# Tuning a helical minibinder against a halobacterial nucleotidyltransferase domain

The target is a nucleotidyltransferase domain-containing protein from Halobacteria, and our sequence may cover just one domain of it. The binder is a two-helix protein of 65 residues.

Target sequence: MRLSETNLRRLRDLCLEHYREEESNIRSIILYGGAAKNFVGDEHEPGDFDLNVFFSDQASISSTHGRPEIIGEYDDLEVEVMRNRVPDGMSVRQYVEAQDSKRWRRIREEPIVCIYPGIKRETWE

Starting binder: HMTKKEIKKEIKKLNKMMEKEKKKLAKLWIKVKQEGLSPKLWKKILKTNKEIDDLYEEIQELKAQ

A model of the two together, with the target as the first chain:
């Protein structure tokens, strides 16, 4: 099954609802992993939905490290979030490029799709 | 080949290490709040972020055995 922009908007809305008290502090929401690969043309069926949410430094929410947060389900698949608190004066791209874990190296080398504030391929916002 | 008992013991050790790194990270962010973000503090934060994430991945690899 191929993911559509309608699916991405529903994932965005689920994520925005979950973080509604911090919505004004969300800089971007990024789809990655199998679902992002599926959206850009890979026939891979996703096993879950993987999101990176980038918050401003003014947010009262902490960054996730290690285990992702499960925020709900979409189409009977778990929606998993890594929360990222981006220091003031730093772009999301700069933040991402600074990370050096195996996880982040993999994420940077594979497809991503920005789904908030707008749907755009290969953009961190 | 590790036994199931050995795998469980190693996972427990890695979780303990990961929790120590998380505590270190929390202290670094307190310093950022007090002093502002500097290149030196940022380097320490990035190193600690890397350690936590790599420990988590190692735990997941052991669980998949």
């Amino acid at each position: 099954m191929r993911l559509s922009e309608t699916n991405l908007r529903r994932l965005r809305d689920l994520c925005l609802e979950h973080y509604r008290e911090e919505e004004s502090n969300i800089r971007s929401i990024i789809l990655y992993g199998g679902a992002a690969k599926n959206f850009v043309g890979d026939e891979h069926e996703p096993g879950d939905f993987d999101l990176n949410v980038f918050f401003s430094d003014q947010a009262s929410i902490s960054s996730t490290h290690g285990r992702p947060e499960i925020i709900g389900e979409y189409d009977d698949l778990e929606v998993e979030v890594m929360r990222n608190r981006v220091p003031d004066g730093m772009s999301v791209r700069q933040y991402v490029e600074a990370q050096d874990s195996k996880r982040w190296r993999r994420i940077r080398e594979e497809p991503i799709v920005c789904i908030y504030p707008g749907i755009k391929r290969e953009t961190w916002e | 080949h590790m036994t199931k008992k050995e795998i469980k013991k190693e996972i427990k050790k890695l979780n303990k290490m990961m929790e120590k790194e998380k505590k270190k990270l929390a202290k670094l962010w307190i310093k950022v709040k007090q002093e502002g973000l500097s290149p030196k503090l940022w380097k320490k934060i990035l190193k600690t972020n890397k350690e936590i994430d790599d420990l988590y991945e190692e735990i997941q690899e052991l669980k998949a055995q």

The site spans the target's H65–P68 loop, a nonpolar patch around P87, M90, Y95 and A98, and the polar stretch from D100 to R106. The binder meets it mainly with helix 2. All structures and outcomes here are computed, not measured, and real binding may differ. Each design is made from the best sequence so far, the parent sequence.

## 1. K50M/I52M/D53Y

Our calculations indicate that K50M/I52M/D53Y strongly disfavors complex formation. Both methionines keep their predecessors' partners. Y53 hydrogen-bonds to the target's W104 but gives up the aspartate's salt bridge to R103 and hydrogen bond to the G66 backbone. The binder shifts, and its D54 loses S101 and K102. The bulky ring may be responsible, though it is not tested alone.

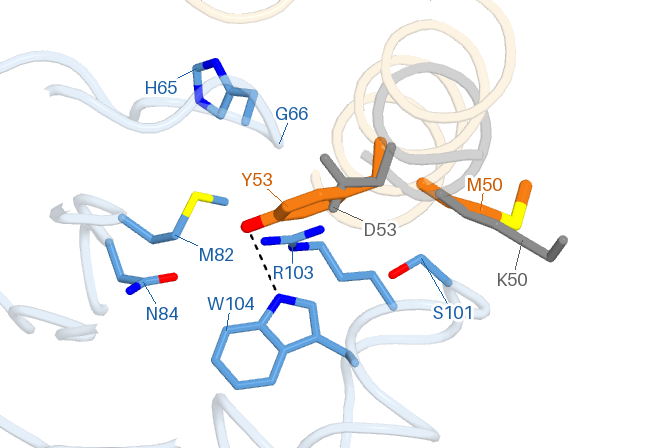
D53Y and K50M near target H65, G66, S101, R103 and W104, with old side chains gray, new ones orange and target residues blue. In every panel, a dashed line is a polar contact in that particular model; the discussion ignores those that don't recur across predictions.

## 2. L46M/I52R/E57Y

Set against the parent sequence, L46M/I52R/E57Y shows far inferior predicted binding. It has no reliable placement on the target, so we can only reason from the old contacts. E57Y removes the charge that pairs with the target's R106, while I52R and L46M alter the side chains facing H65 and A98.

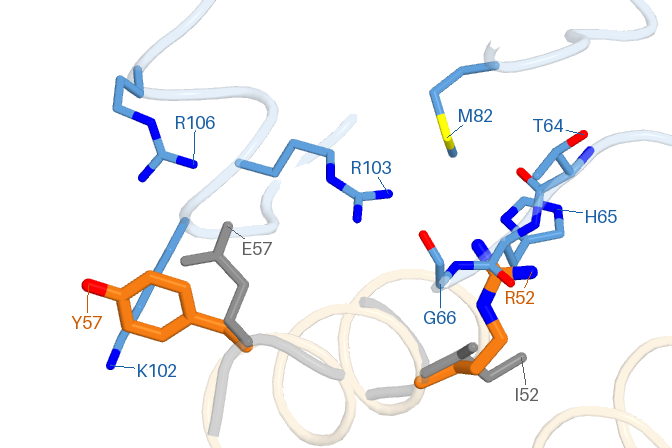
I52R and E57Y laid onto the parent's pose, near target H65, R103 and R106.

## 3. N15D

According to the prediction, N15D binds better than the parent sequence. The helix 1 asparagine has no persistent partner, whereas the similarly sized aspartate forms a salt bridge with the target's R67, the likely source of the gain. The binder's W29 also picks up contact with R85. N15D is carried forward.

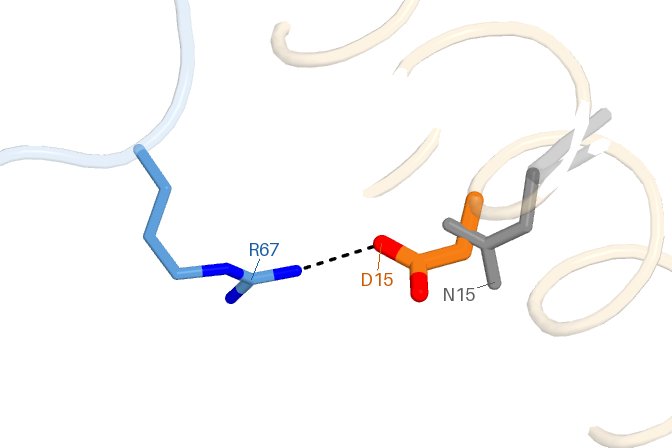
N15D and target R67.

## 4. L25V/L37F/K50E

We calculate that L25V/L37F/K50E strongly disfavors the complex. The shorter V25 loses a marginal contact with the target's S63 and H65, while F37, in the binder's loop, still meets P87. E50 puts a negative charge beside the target's D100, and the binder's N49 loses a hydrogen bond to Q99. Repulsion from D100 is a plausible contributor.

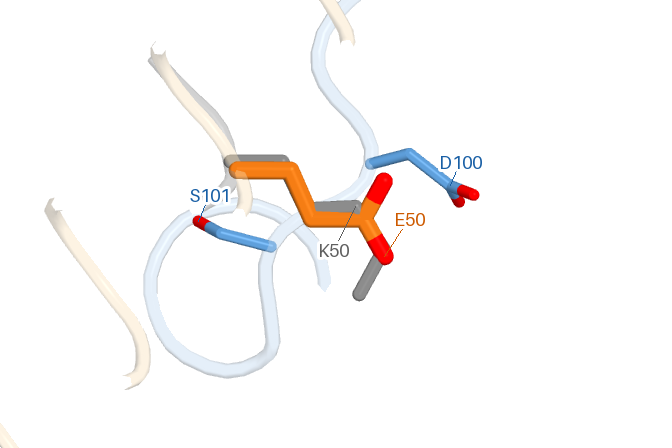
K50E beside target D100 and S101.

## 5. L25K/K50S/E57P

When L25K/K50S/E57P is compared with the parent sequence, its predicted binding is far inferior, and no convincing complex emerges. Proline could distort helix 2 and cannot pair with the target's R106. Serine shortens the side chain lying against D100 and S101, and K25 brings charge near H65. We cannot separate these effects.

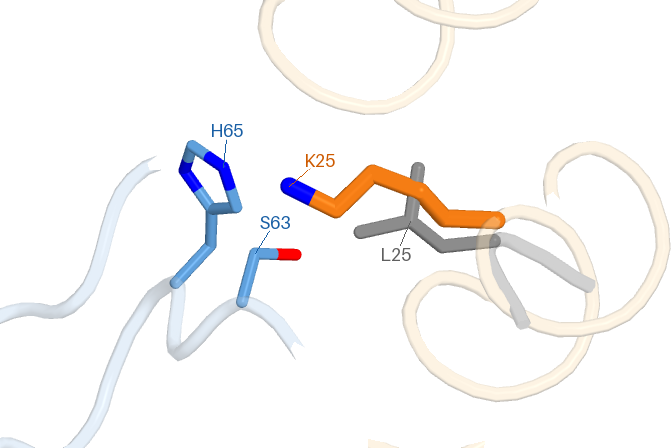
L25K laid onto the parent's pose, near target S63 and H65.

## 6. W29N/K50Y/E57L

W29N/K50Y/E57L is predicted to bind much worse than the parent sequence. The binder adopts a different pose, with N29 hydrogen-bonding to the target's D57 and G89 backbone, where tryptophan lay against R85 and P87. Y50 only grazes Q99, and L57 only grazes S62. The new hydrogen bonds apparently cannot make up for the lost arrangement, including the R106 salt bridge.

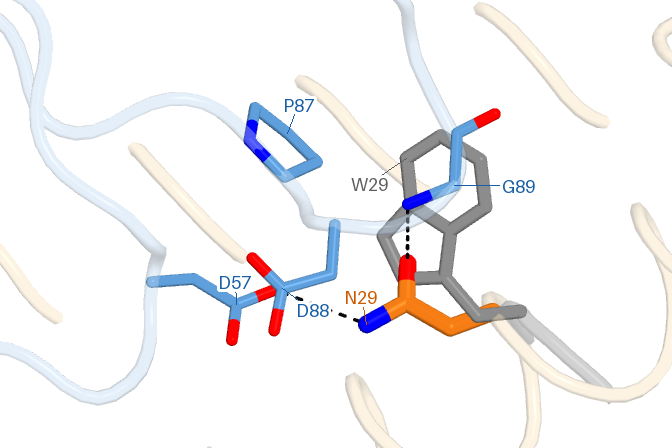
W29N near target D57, P87, D88 and G89, with the old binder laid onto the new pose.

## 7. K33R

Our calculations indicate that K33R is roughly neutral toward complex formation. The helix 1 lysine has no lasting contact. Arginine hydrogen-bonds to the target's A59 backbone but sits near the equally positive R85, and the binder's D54 loses S101. These effects may cancel, and the parent sequence stays.

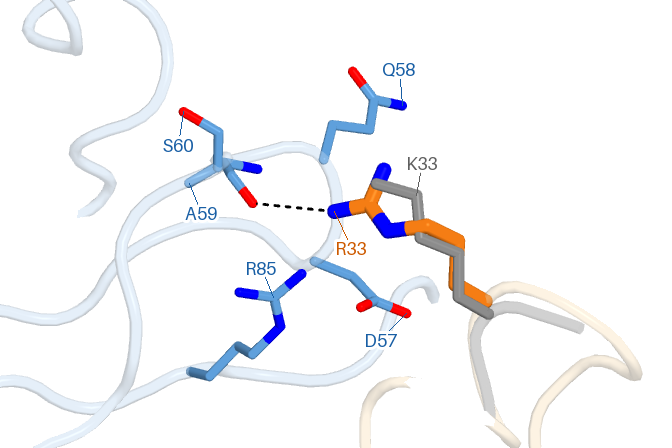
K33R near target A59 and R85.

## 8. L37F/L46F/E57R

Measured by prediction against the parent sequence, L37F/L46F/E57R is a far inferior binder, with no dependable pose. E57R turns the partner of the target's R106 into a like charge, and the phenylalanines add bulk opposite P87 and A98. Repulsion or crowding could each contribute.

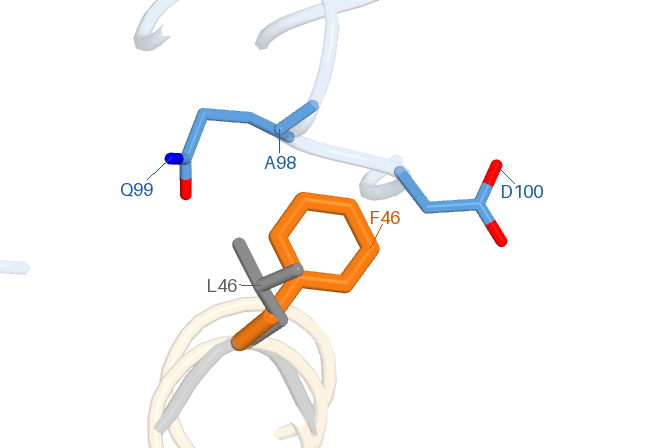
L46F laid onto the parent's pose, near target A98, Q99 and D100.

## 9. D53E

According to the prediction, D53E binds about as well as the parent sequence. The longer acid trades the G66 hydrogen bond and R103 salt bridge for hydrogen bonds to the target's H65, S101 and W104, while the binder's K50 slips off S101. This polar pocket seems able to hold a carboxylate in more than one way. We keep D53.

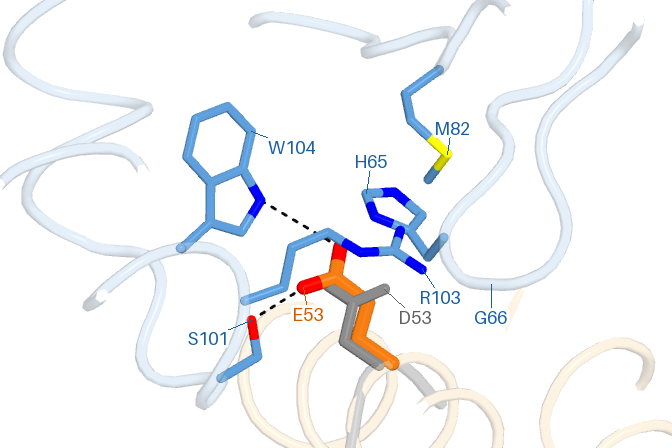
D53E among target H65, G66, S101, R103 and W104.

## 10. K50R

In our calculations, K50R neither favors nor disfavors the complex appreciably. Arginine lies against the target's D100 and S101, as lysine does, and adds a salt bridge to D100, while the binder's D54 loses contact with S101. Either long, basic side chain appears suitable, and K50 stays.

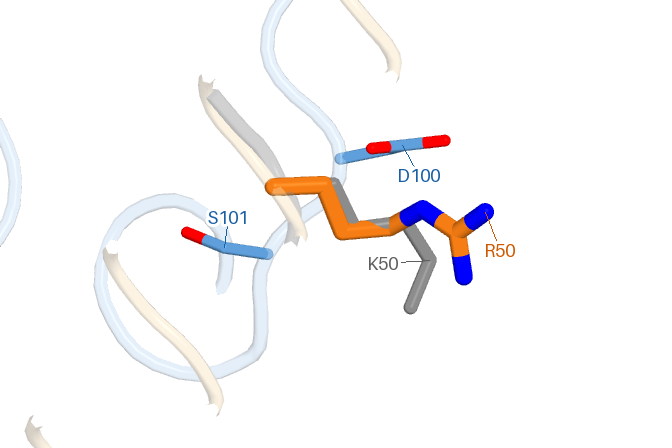
K50R beside target D100 and S101.

## 11. L46D

Set beside the parent sequence, L46D has far inferior predicted binding, and the model cannot place it with confidence. This helix 2 leucine rests against the target's A98. Aspartate removes that hydrophobic contact and would be costly to strip of water there, which probably explains how one substitution does so much damage.

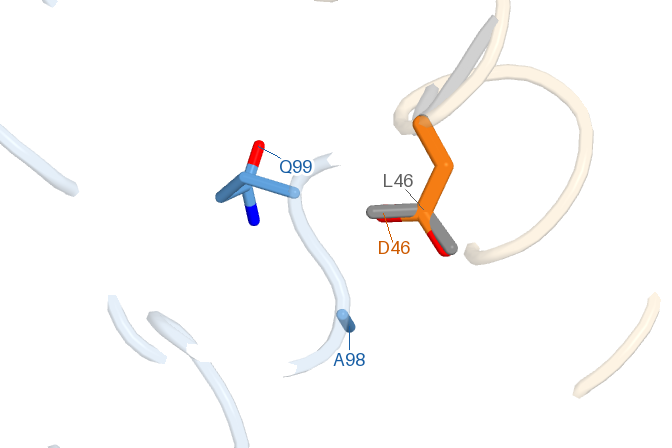
L46D laid onto the parent's pose, near target A98 and Q99.

## 12. L37Q/L46Q/N49E

The model has L37Q/L46Q/N49E binding much worse than the parent sequence. The glutamines only brush the target's P87 and A98, where the leucines sit snugly. E49 keeps the hydrogen bond to H65 but loses the one to Q99. The result fits a preference for nonpolar partners at this patch, although N49E may share the blame.

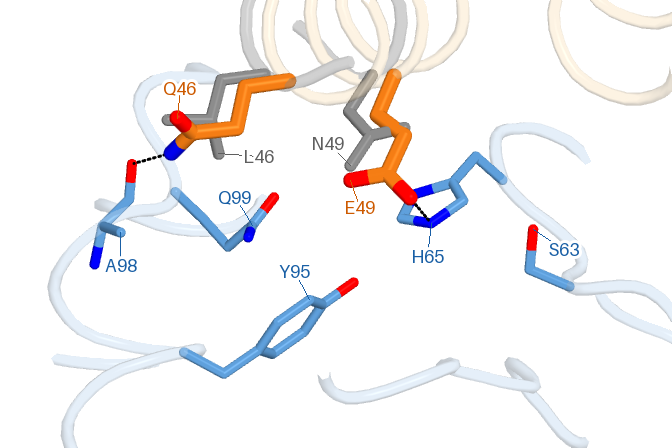
N49E and L46Q near target H65, Y95, A98 and Q99.

## 13. D15Q

Our calculations indicate that D15Q disfavors complex formation. The salt bridge to the target's R67 disappears, as do the binder's contacts from W29 to R85, N49 to Q99 and Y56 to R103. Neither asparagine nor glutamine holds R67, which suggests that the charge matters more than polarity alone.

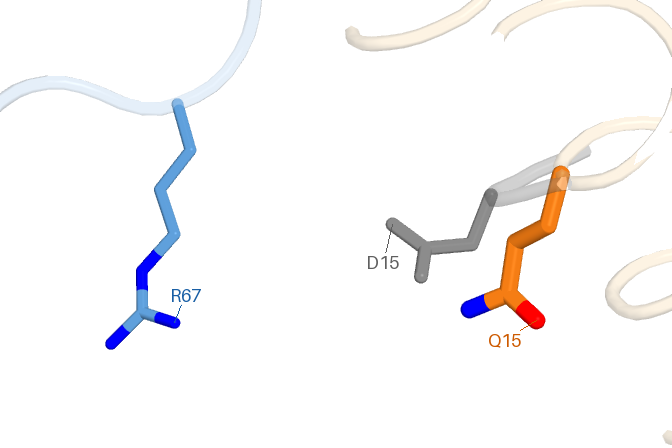
D15Q and target R67.

## 14. W29E/K33R/I52A

Compared with the parent sequence, W29E/K33R/I52A shows superior predicted binding. E29 gives up the tryptophan's contact with the target's P87, but forms a salt bridge with R85 and hydrogen-bonds to the side chain and backbone of S63. R33 sits near the like charge of R85. The small A52 still touches H65, and the binder's M18 now reaches G66 and R67.

K33R alone is neutral, which points toward E29's polar network or a closer fit allowed by A52, but neither is isolated. All three substitutions are carried forward.

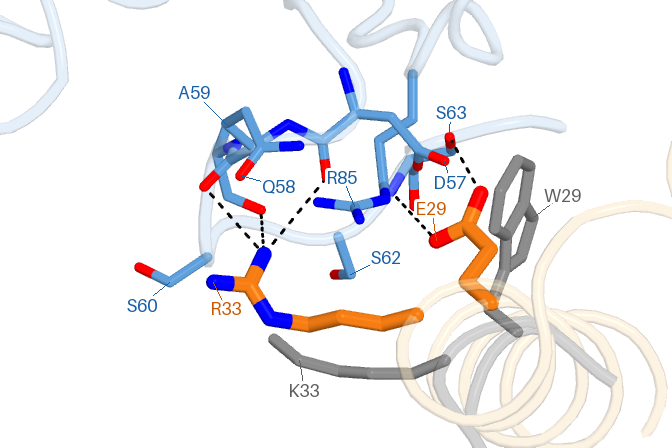
W29E and K33R near target A59, S63 and R85.

## 15. L37I

According to the prediction, L37I binds no differently from the parent sequence. Both isomers rest against the target's P87, so this loop position seems to tolerate a change in branching when size and hydrophobicity are preserved. L37 stays.

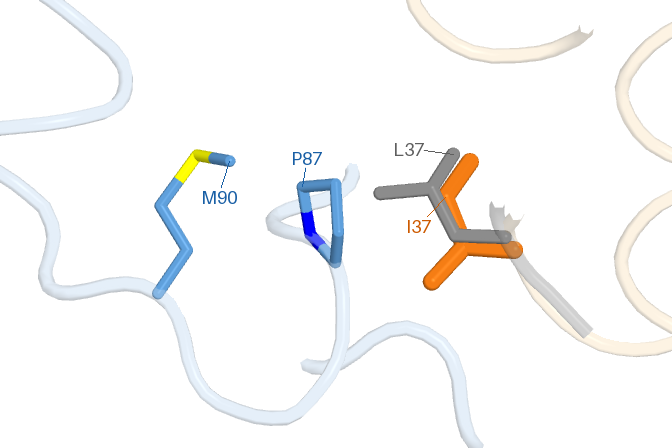
L37I near target P87 and M90.

## 16. D53T

We calculate that D53T disfavors the complex. In the current parent sequence, D53 hydrogen-bonds to the target's G66 backbone, S101 and W104, and pairs with R103. Threonine merely touches S101 and R103, and although the binder's E57 gains a salt bridge to R103, this does not compensate. Since glutamate was tolerated, the pocket probably prefers a carboxylate.

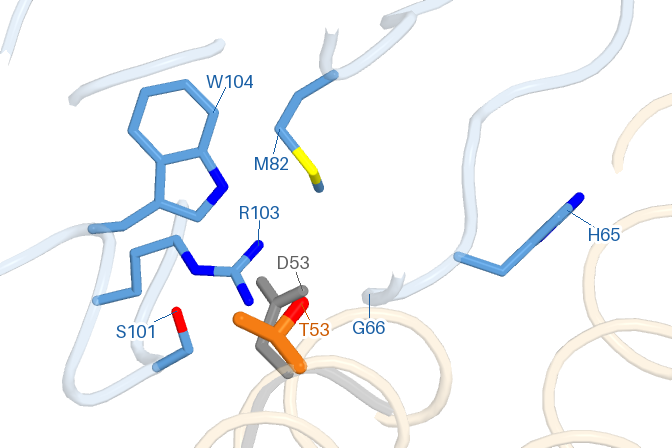
D53T among target G66, S101, R103 and W104.

## 17. K22E

Set against the parent sequence, K22E is indistinguishable in predicted binding. The helix 1 lysine only skims the target's H65 and R67. Glutamate hydrogen-bonds to the R67 backbone without forming a salt bridge, and the binder's D53 fits closer against R103. The contacts do not explain why this brings no gain. K22 stays.

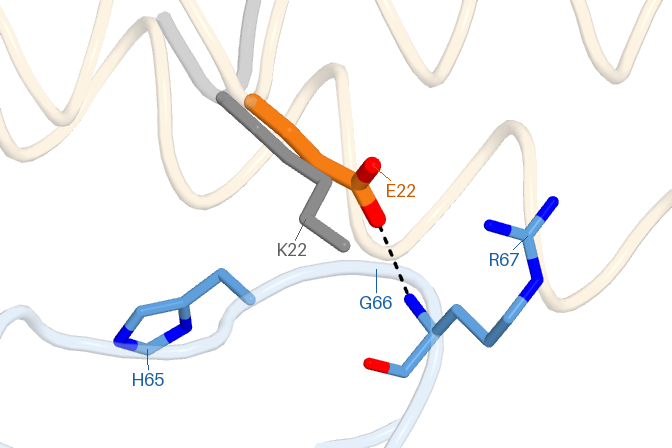
K22E near target H65, G66 and R67.

## 18. K50R

In this newer background, K50R is predicted to bind about as well as the parent sequence. Arginine again keeps the contacts with the target's D100 and S101 and forms a salt bridge to D100. It also avoids the lysine's close approach to R105, yet no clear benefit follows, so K50 stays.

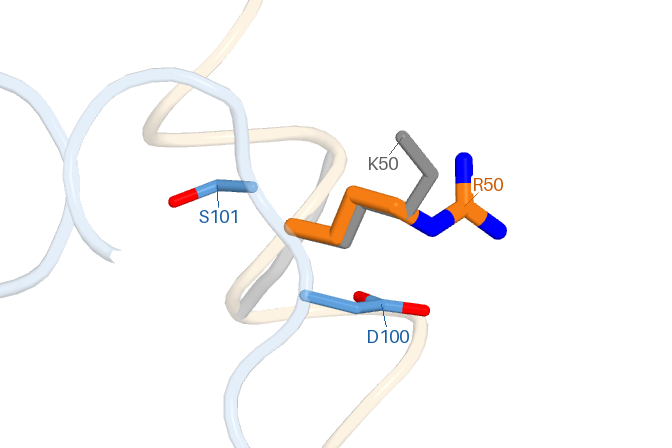
K50R beside target D100 and S101.

## What the target wants from a binder

The best design is design 14, carrying N15D/W29E/K33R/I52A. It has a confidently modelled interface and is predicted to bind far better than the starting binder.

Final binder: HMTKKEIKKEIKKLDKMMEKEKKKLAKLEIKVRQEGLSPKLWKKILKTNKEADDLYEEIQELKAQ

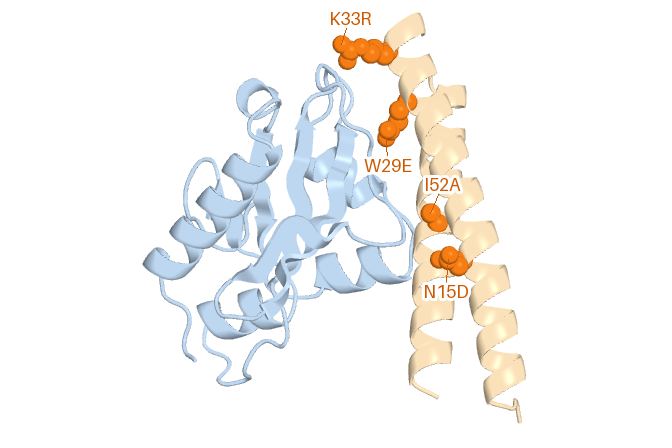
The final complex, with the target pale blue, the binder pale orange and side chains that differ from the start as orange spheres.

The predictions favor acids opposite the target's arginines: binder D15 at R67, E29 at R85, D53 at R103 and E57 at R106. The evidence is most direct at positions 15 and 53, the latter also accepting glutamate. E29 and E57 are only tested alongside other substitutions.

At the target's nonpolar patch, the predictions favor leucine at binder position 46 against A98, and leucine or isoleucine at 37 against P87. The binder's W42, never varied, spans P87, M90, Y95 and A98. Along the target's H65–P68 loop, the best design uses M18, L25, N49, A52 and Y56, while position 50 takes lysine or arginine opposite D100.

The clearest things to avoid are aspartate at binder position 46 and loss of the acid at 15 or 53. Combinations that put an acid beside the target's D100 or remove the partner of R106 also fare badly. An extra hydrogen bond or salt bridge does not by itself guarantee better predicted binding.